# An antibody Fv against a SiaC family protein

The starting design is an antibody Fv that lies across helix, strand and loop residues of a SiaC family regulatory phosphoprotein domain-containing protein from Ekhidna. Every structure and every effect on binding described here is computed, and none has been measured.

Target: MSENEDVIPSVRFNPSTGLLKIEGRSAMRDVQDFYLPIIEQVKNTTVPTFIVEIKLEHFDTGTMKCLFLLMKELKEKQAMGAMIMVRWFSEAGDEDHRELGEDLESRSDLKFNYVSK

Starting design: VH: QVQLQQSGPELVRPGASVKMSCKASGYALRMLYNHWVKQRPGQALEWIGMINTKTGKTTLNQKFRGKATLNVDKSSNTAYMQLSSLTSEDSAVYYCARLASNKAYWGQGTTLTVSS VL: DIQMTQSPASLSASVGETVTITCRASENIGELLTWYQQKQGKSPQLLVYNANFLAEGVPSRFSGSGSGTQFSLKINSLQPEDFGGYFCQHRNNDSLTFGGGTKLEVK

Here is the predicted structure of the unmutated complex.
């Protein structure tokens, strides 16, 4: 059943540098099974600086909820004195994609840097 | 809202050592890393290093290895820096700082004068 | 090993003027750049973080911009309290690096 196939993004986290990259397309049924382990890795990492790059060309509502959980964890890191930089990538002129980043930013009480592709 | 309180000025002879302190209070207590910074009169700021206030692990600027030793006393919420083998080049104001992305807490500075 | 080159080193201006201070990084640092104000004999005060976000309580006449290797701090309509020192800072997990500073003096 080809239309039921999950689309899984590339996720790379370097706990020594605090760099987390999420790239590609994200549409999957068991979304928490994919993202919660990553969020737990971030929770268990203590470094002075976290850089989180979100370059998702397409993603579903389940992914958005998991991204919010990630942002809550990053907000806790900021409260503990970490430097947090969230980079939200979107295509130039893609206002709908930009608005999704702005919605997430508003709800997370973090500031995002918006990057045009 | 004084968050980092540093020890008073020091006047010392060449070749001696000095130990200065930085006591944290308020929101600064949440900050995991305590930084030390040197500023000679009219000069740029120079990073000495940092200490993780929970584990005591230090990271030093290579330039200050053998010169600076960083410590923390968790029971008193006080970070310490010792400078050794002092020369006139060590005369400066020394700041402690705790830094997050959207907030920065700096001590008032400790003036060190090394004179013969 | 990242170097921050700040210019100008000294700048004279009058109240009401607009000035721009620049900072260049020796390699791509994204938006990881902070601006501080330091008045003579005082501790640094945070102005701008992550290149373009104002810290709490900083007047809107201040703005930061840039990405990669080239960054600017702009001060619109200078006020008497804006004269003093300014410097940029980059931070990663291993070090802090400071620009050489800019002394902003009243003309």
């Amino acid at each position: 059943m080809s239309e039921n196939e999950d689309v899984i993004p590339s996720v790379r986290f370097n706990p020594s540098t605090g760099l987390l990259k999420i790239e590609g397309r994200s549409a999957m049924r068991d979304v928490q099974d994919f993202y919660l382990p990553i969020i737990e890795q971030v929770k268990n990492t203590t470094v002075p600086t976290f850089i989180v790059e979100i370059k998702l060309e397409h993603f579903d509502t389940g992914t958005m909820k998991c991204l919010f959980l990630l942002m809550k964890e990053l907000k806790e890191k900021q409260a503990m004195g970490a430097m947090i930089m969230v980079r939200w990538f979107s295509e130039a002129g893609d206002e709908d994609h930009r608005e999704l980043g702005e919605d997430l930013e508003s709800r997370s009480d973090l500031k995002f840097n918006y990057v045009s592709k | 809202q004084v968050q980092l309180q540093q020890s008073g000025p020091e006047l010392v002879r060449p070749g001696a050592s000095v130990k200065m302190s930085c006591k944290a209070s308020g929101y600064a207590l949440r900050m995991l890393y305590n930084h030390w910074v040197k500023q000679r009169p009219g000069q740029a700021l120079e990073w000495i290093g940092m200490i993780n206030t929970k584990t005591g692990k230090t990271t030093l600027n290579q330039k200050f290895r053998g010169k600076a030793t960083l410590n923390v006393d968790k029971s008193s919420n006080t970070a310490y820096m010792q400078l050794s083998s002092l020369t006139s080049e060590d005369s400066a104001v020394y700041y402690c700082a705790r830094l997050a992305s959207n907030k920065a807490y700096w001590g008032q500075g400790t003036t060190l004068t090394v004179s013969s | 090993d990242i170097q921050m080159t700040q210019s100008p080193a000294s700048l004279s201006a009058s109240v009401g003027e607009t000035v721009t201070i620049t900072c260049r990084a020796s390699e791509n640092i994204g938006e990881l750049l902070t601006w501080y104000q330091q008045k003579q004999g005082k501790s640094p005060q945070l102005l701008v973080y992550n290149a373009n976000f104002l810290a709490e309580g900083v007047p809107s006449r201040f703005s930061g911009s840039g990405s990669g290797t080239q960054f600017s701090l702009k001060i619109n309509s200078l006020q008497p309290e804006d004269f003093g020192g300014y410097f940029c800072q980059h931070r990663n997990n291993d070090s802090l690096t400071f620009g050489g500073g800019t002394k902003l003096e009243v003309k």

Numbering runs sequentially along each chain, not by an antibody scheme. Antibody residues are marked VH or VL, and all others belong to the target.

VH holds the helix end and turn from Gln78 to Gly81 with CDR-H1 and CDR-H3, while VH Tyr33 and VH Met50 rest against Pro48 in a neighboring loop. VL covers the strand residues Ile51, Met83 and Met85. At the margins, VL Glu31 forms a salt bridge with Arg87, VL Phe53 lies against Lys111 and Phe112, and CDR-L3 hydrogen-bonds around Thr49.

1. The first step changes VH alanine 100 to serine in CDR-H3, where the alanine rests on Gly81. The design ranks better, and the mutation is carried forward. The serine keeps Gly81 and also reaches Gln78, although VH Leu32 loses its packing against Met80. A small polar group probably suits this close approach to the helix end.

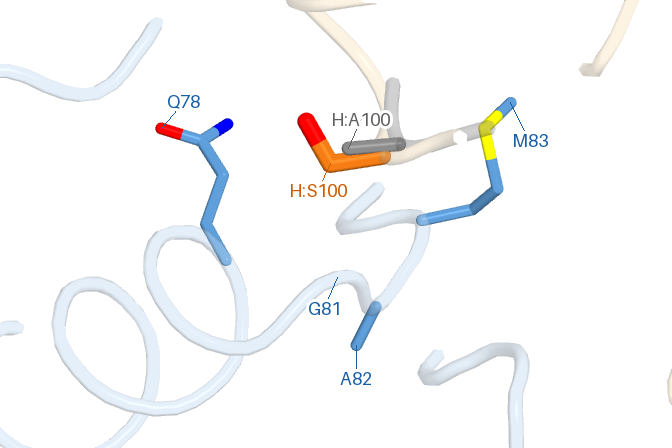
VH alanine 100 to serine near Gln78 and Gly81, with the old side chain in gray, the new one in orange and target residues in blue. Dashes in these pictures mark polar contacts in a single prediction; only those that persist from model to model count as bonds in the text.

2. In CDR-H1, VH leucine 32 to proline replaces a residue whose backbone hydrogen-bonds to that of Met80. By the model, this variant is far less likely to bind, and it is dropped. The proline only grazes Thr46 and Met80, and the bond is gone. Proline has no amide hydrogen and restricts the backbone, either of which could spoil the pairing.

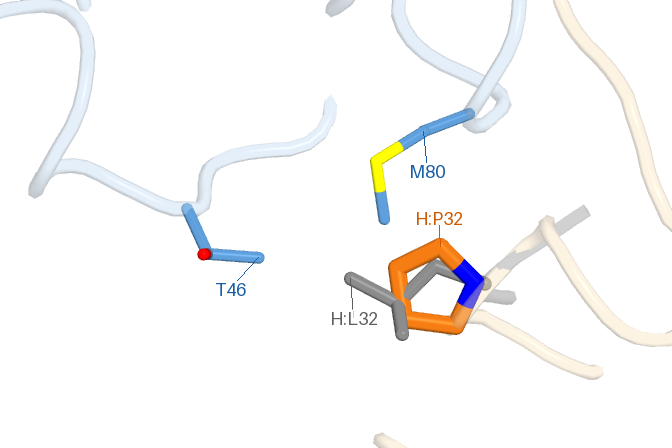
VH leucine 32 to proline, with Thr46 and Met80.

3. VL arginine 91 to lysine alters a CDR-L3 residue that hydrogen-bonds to the backbone of Pro48 and Gly81 and leans on Pro48 and Met83. The ranking hardly moves, so arginine stays. Lysine retains only the Met83 contact, which suggests that the arginine's hydrogen bonds bring little net benefit.

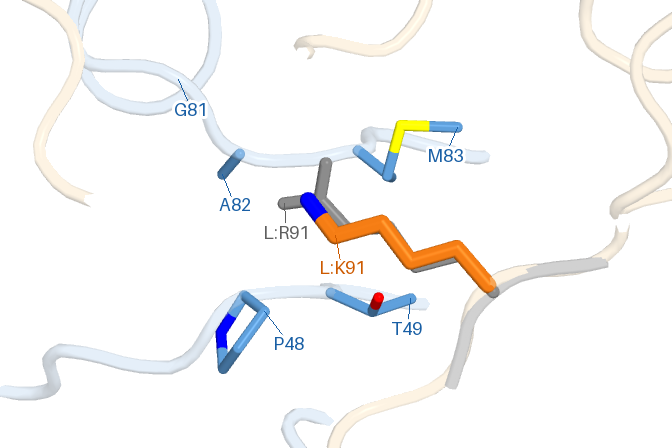
VL arginine 91 to lysine, with Pro48, Gly81 and Met83.

4. This step combines VH leucine 99 to phenylalanine with VL leucine 32 to isoleucine. The former leucine just brushes Gly81, while the latter, in CDR-L1, sits on Thr49, Met83 and Met85. The pair ranks lower than the best design so far and is set aside. The phenylalanine makes only glancing contact, the isoleucine trades Thr49 for Ile51, and VL Arg91 loses its packing against Pro48. The cost cannot be assigned to either mutation.

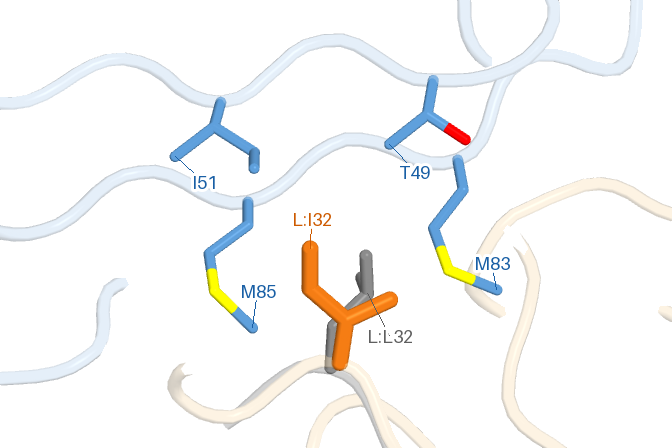
VL leucine 32 to isoleucine, with Thr49, Ile51, Met83 and Met85.

5. VH asparagine 102 to leucine changes a CDR-H3 side chain lying against Gln78. The mutation is expected to reduce affinity sharply and is not kept. Leucine still touches Gln78, but VH Ser101 loses its backbone bond to Ala82, and VL Asn50 its bond to Asn113. The asparagine may help hold the loop in shape, or simply suit a polar neighbor better.

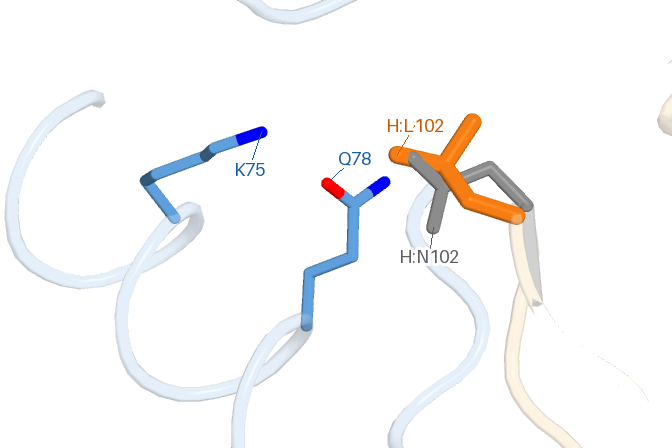
VH asparagine 102 to leucine, with Lys75 and Gln78.

6. Next comes VH serine 101 to phenylalanine. The serine hydrogen-bonds to Gln78, pairs backbone to backbone with Ala82 and touches Met83. The variant ranks far worse, and serine is retained. The complex can no longer be placed reliably, so there are no new contacts to read. A large ring with no hydroxyl is plausibly a poor fit for this close polar site.

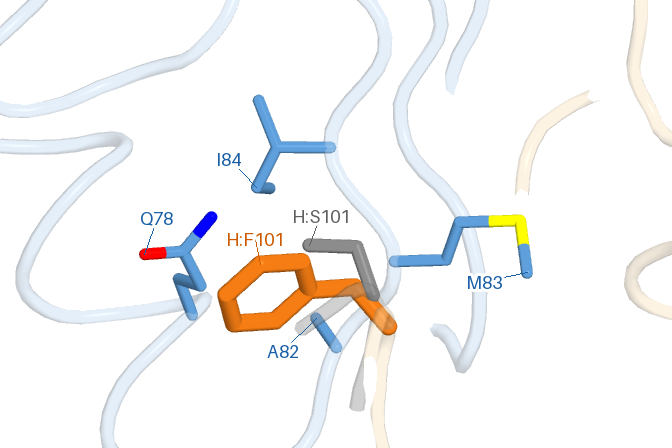
VH serine 101 to phenylalanine, with Gln78, Ala82 and Met83.

7. VH serine 100 to tryptophan returns to the position facing Gln78 and Gly81. The design falls far below the best design so far and is discarded. Again the model finds no dependable binding arrangement. Since alanine and serine both fit, the likely problem is too little room for an indole.

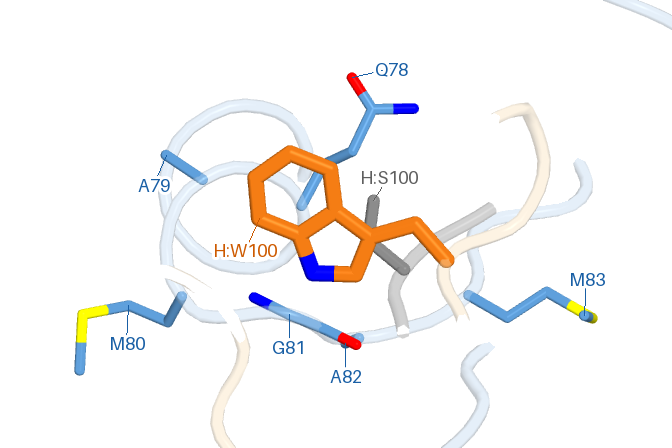
VH serine 100 to tryptophan, with the stretch from Gln78 to Met83.

8. Here VL leucine 32 to isoleucine accompanies VL arginine 91 to glutamine. The leucine touches Thr49, Met83 and Met85, and the arginine bonds to the backbone of Pro48 and Gly81. Together they are expected to enhance affinity, and both are carried forward. Isoleucine settles on Ile51 and Met85, while glutamine hydrogen-bonds to Thr49 and keeps the Met83 contact. CDR-H1 also gains contacts with Thr46, Met80 and Gly81. A shorter, neutral side chain may let the Fv seat better, but neither mutation is tested alone, and the isoleucine was also part of the lower-ranked pair in step 4.

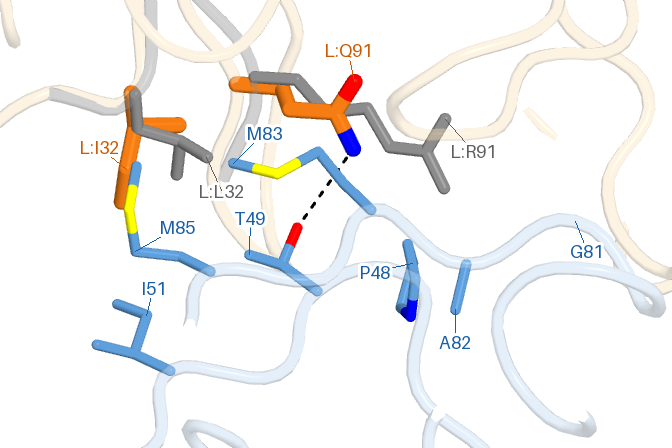
VL arginine 91 to glutamine and VL leucine 32 to isoleucine, with Thr49, Ile51, Met83 and Met85.

9. In CDR-L2, VL asparagine 50 to tyrosine replaces a residue that hydrogen-bonds to the Ile84 backbone, touches Met85 and uses its own backbone to bond to Asn113. The result ranks far lower, so asparagine stays. Tyrosine keeps a bond to Ile84 and spreads over Met83, Ile84, Met85 and Lys111. However, the Asn113 bond disappears, as do contacts made by VH Ser100, VL Glu31 and VL Phe53. The ring seems to win its extra surface by displacing its neighbors.

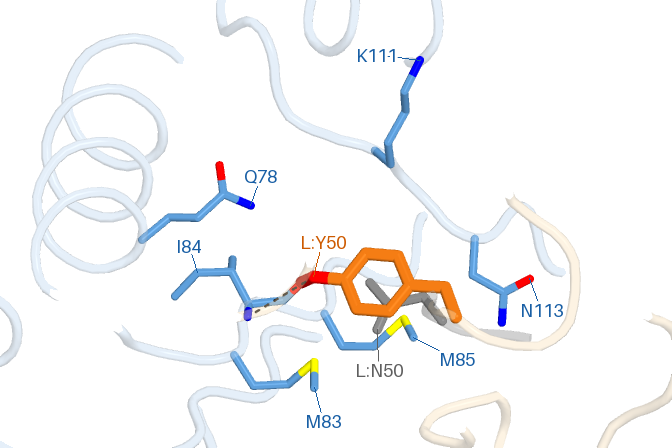
VL asparagine 50 to tyrosine, with Met83, Ile84, Met85, Lys111 and Asn113.

10. VL glycine 30 to lysine adds a side chain at a CDR-L1 position with no consistent target contact. The model finds this design more likely to bind, and it becomes the best design so far. The lysine lies along Ile51 and Arg87, despite sharing the arginine's charge. Packing by its long aliphatic stem probably outweighs the repulsion.

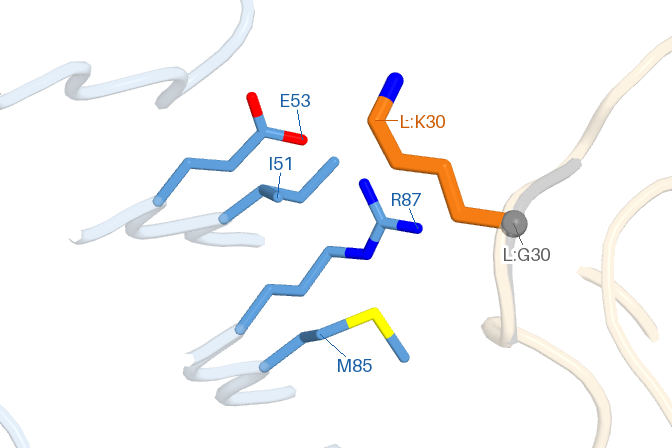
VL glycine 30 to lysine, with Ile51, Glu53 and Arg87.

11. VL lysine 30 to aspartate is paired with VL phenylalanine 53 to arginine. The lysine rests on Ile51 and Arg87, and the CDR-L2 phenylalanine on Lys111, Phe112 and Asn113. The combination ranks far worse and is rejected, even though new salt bridges join the aspartate to Arg87 and the arginine to Glu105. The aspartate gives up Ile51 and sits near the like-charged Glu53, while the arginine no longer packs against Phe112 or Asn113, though it bonds to the Phe112 backbone. The charge pairs may not repay the lost packing, but either mutation could be responsible.

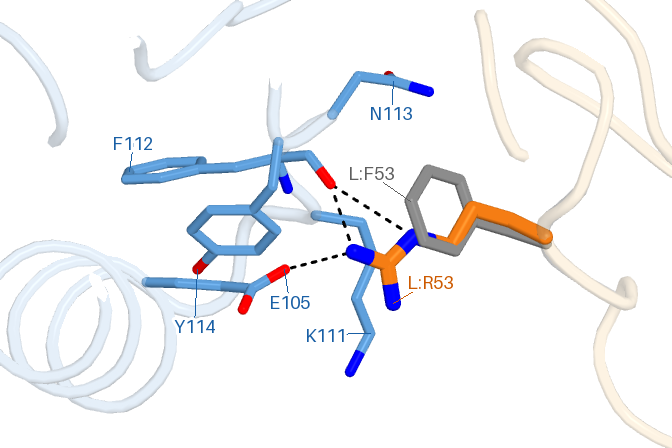
VL phenylalanine 53 to arginine, with Glu105, Lys111, Phe112 and Asn113.

12. VH leucine 99 to tyrosine changes a CDR-H3 residue that only skims Gly81 and Ala82. Predicted affinity is about the same, and leucine remains. The tyrosine also makes little contact, so this position appears to offer scant access to the target.

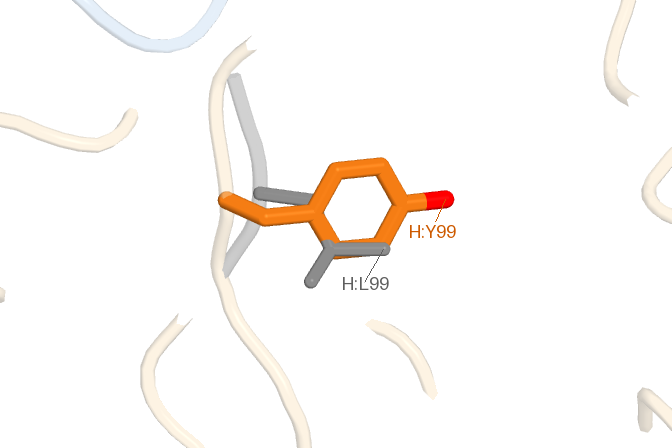
VH leucine 99 to tyrosine, with no target residue near enough to be drawn.

13. VH tyrosine 33 to arginine replaces the CDR-H1 ring that lies against Val47 and Pro48. The variant is much less likely to bind, by the model, and is not pursued. Its position on the target becomes uncertain. Aromatic rings pack well against proline, and a flexible, charged side chain is probably a poor substitute on this nonpolar patch.

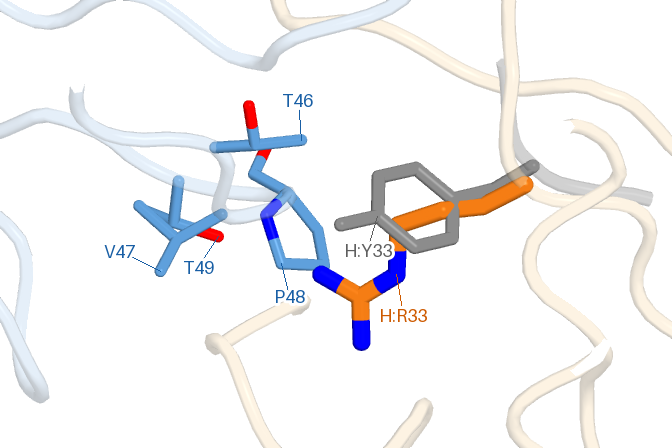
VH tyrosine 33 to arginine, laid onto the earlier design's pose, with Val47 and Pro48.

14. In the framework, VL tyrosine 49 to phenylalanine removes the hydroxyl from a ring at the edge of Lys111's reach. The two designs rank about level, and tyrosine is kept. Phenylalanine sits more firmly against Lys111, while VL Phe53 loses Asn113, so the changes may cancel.

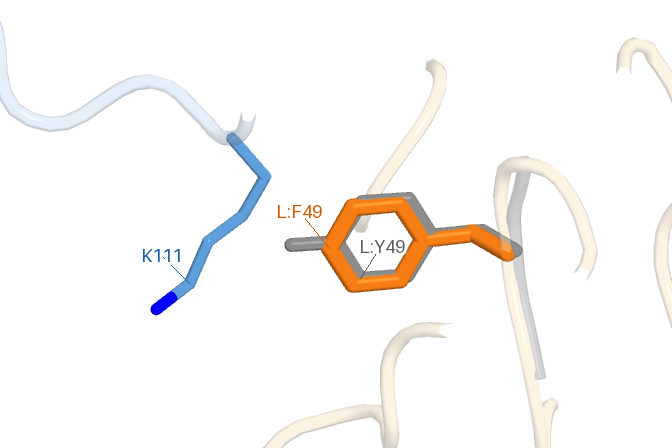
VL tyrosine 49 to phenylalanine, with Lys111.

15. VL asparagine 93 to tyrosine alters a CDR-L3 residue that hydrogen-bonds to the backbone of Ser16, Thr17 and Thr49 and to the Thr49 side chain, and also touches Val47 and Pro48. The ranking is essentially unchanged, and the mutation is not adopted. Tyrosine merely rests on Thr17, and VL Gln91 loses its hydrogen bond to Thr49. The contacts do not explain why so much can be lost at no apparent cost.

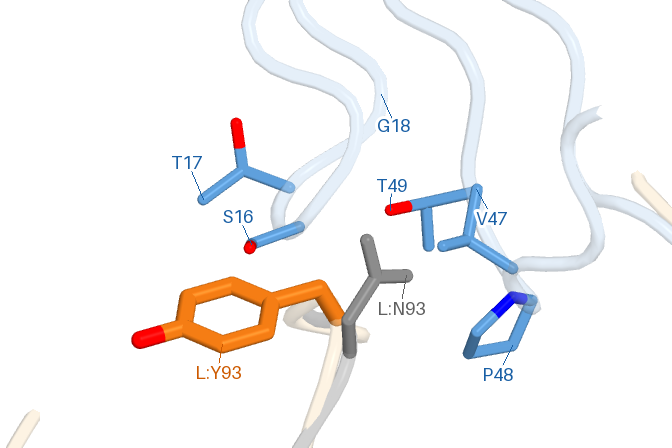
VL asparagine 93 to tyrosine, with Ser16, Thr17, Val47, Pro48 and Thr49.

16. VL phenylalanine 53 to tryptophan enlarges the ring lying against Lys111, Phe112 and Asn113. No real change in affinity is predicted, so phenylalanine stays. Tryptophan keeps Lys111 and hydrogen-bonds to the Phe112 backbone, but loses the other packing, apparently an even trade.

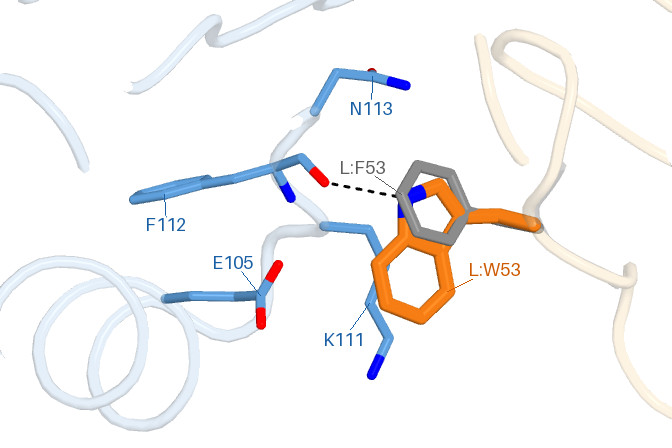
VL phenylalanine 53 to tryptophan, with Lys111, Phe112 and Asn113.

17. VH serine 101 to lysine comes with VH asparagine 102 to serine. The original serine bonds to Gln78 and the backbone of Ala82 and Ile84, and the asparagine leans on Gln78. This design ranks far lower and is dropped. Lysine touches Gln78 without any of those bonds, and the new serine has no lasting target contact. The mutations cannot be separated, but the result fits steps 5 and 6 in suggesting that this part of CDR-H3 tolerates little change.

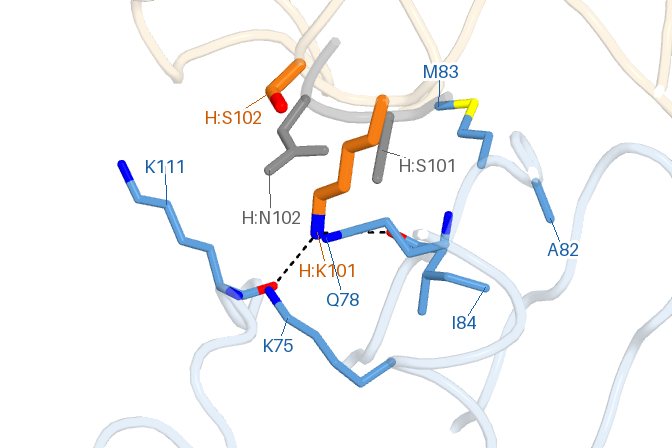
VH serine 101 to lysine and VH asparagine 102 to serine, with Gln78, Ala82 and Ile84.

The best design overall is the one from step 10, carrying VH alanine 100 to serine, VL glycine 30 to lysine, VL leucine 32 to isoleucine and VL arginine 91 to glutamine. It ranks far higher than the start, and its interface is predicted with confidence.

Final design: VH: QVQLQQSGPELVRPGASVKMSCKASGYALRMLYNHWVKQRPGQALEWIGMINTKTGKTTLNQKFRGKATLNVDKSSNTAYMQLSSLTSEDSAVYYCARLSSNKAYWGQGTTLTVSS VL: DIQMTQSPASLSASVGETVTITCRASENIKEILTWYQQKQGKSPQLLVYNANFLAEGVPSRFSGSGSGTQFSLKINSLQPEDFGGYFCQHQNNDSLTFGGGTKLEVK

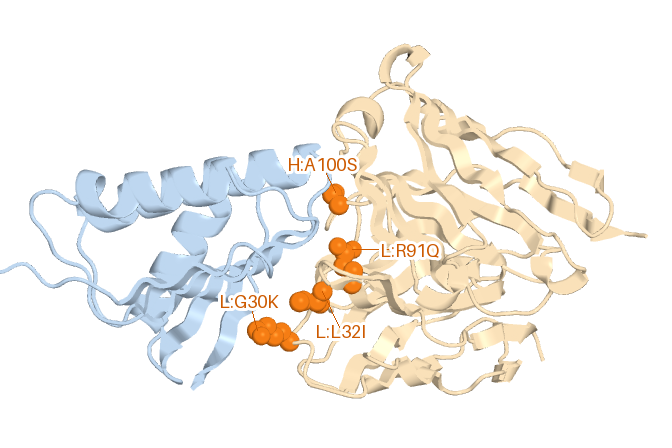
The whole final complex, with the target in pale blue, the Fv in pale orange and the side chains that differ from the start as orange spheres.

Against this target, the predictions favor small polar side chains along the stretch from Gln78 to Ile84: serine at VH 100 and VH 101, and asparagine at VH 102 and VL 50. They also favor a backbone at VH 32 that can pair with Met80, and tyrosine at VH 33 against Val47 and Pro48. Over the strands bearing Ile51, Met83 and Met85, they prefer the long side chain of lysine at VL 30, and isoleucine at VL 32 together with glutamine at VL 91. Either phenylalanine or tryptophan serves at VL 53 beside Lys111, and the single substitutions tried at VH 99, VL 49 and VL 93 make little difference.

The changes to avoid, by these predictions, are bulky rings at VH 100, VH 101 or VL 50, leucine at VH 102, proline at VH 32 and arginine at VH 33. Extra contacts or salt bridges are not enough in themselves, especially when they come at the expense of existing packing and backbone hydrogen bonds.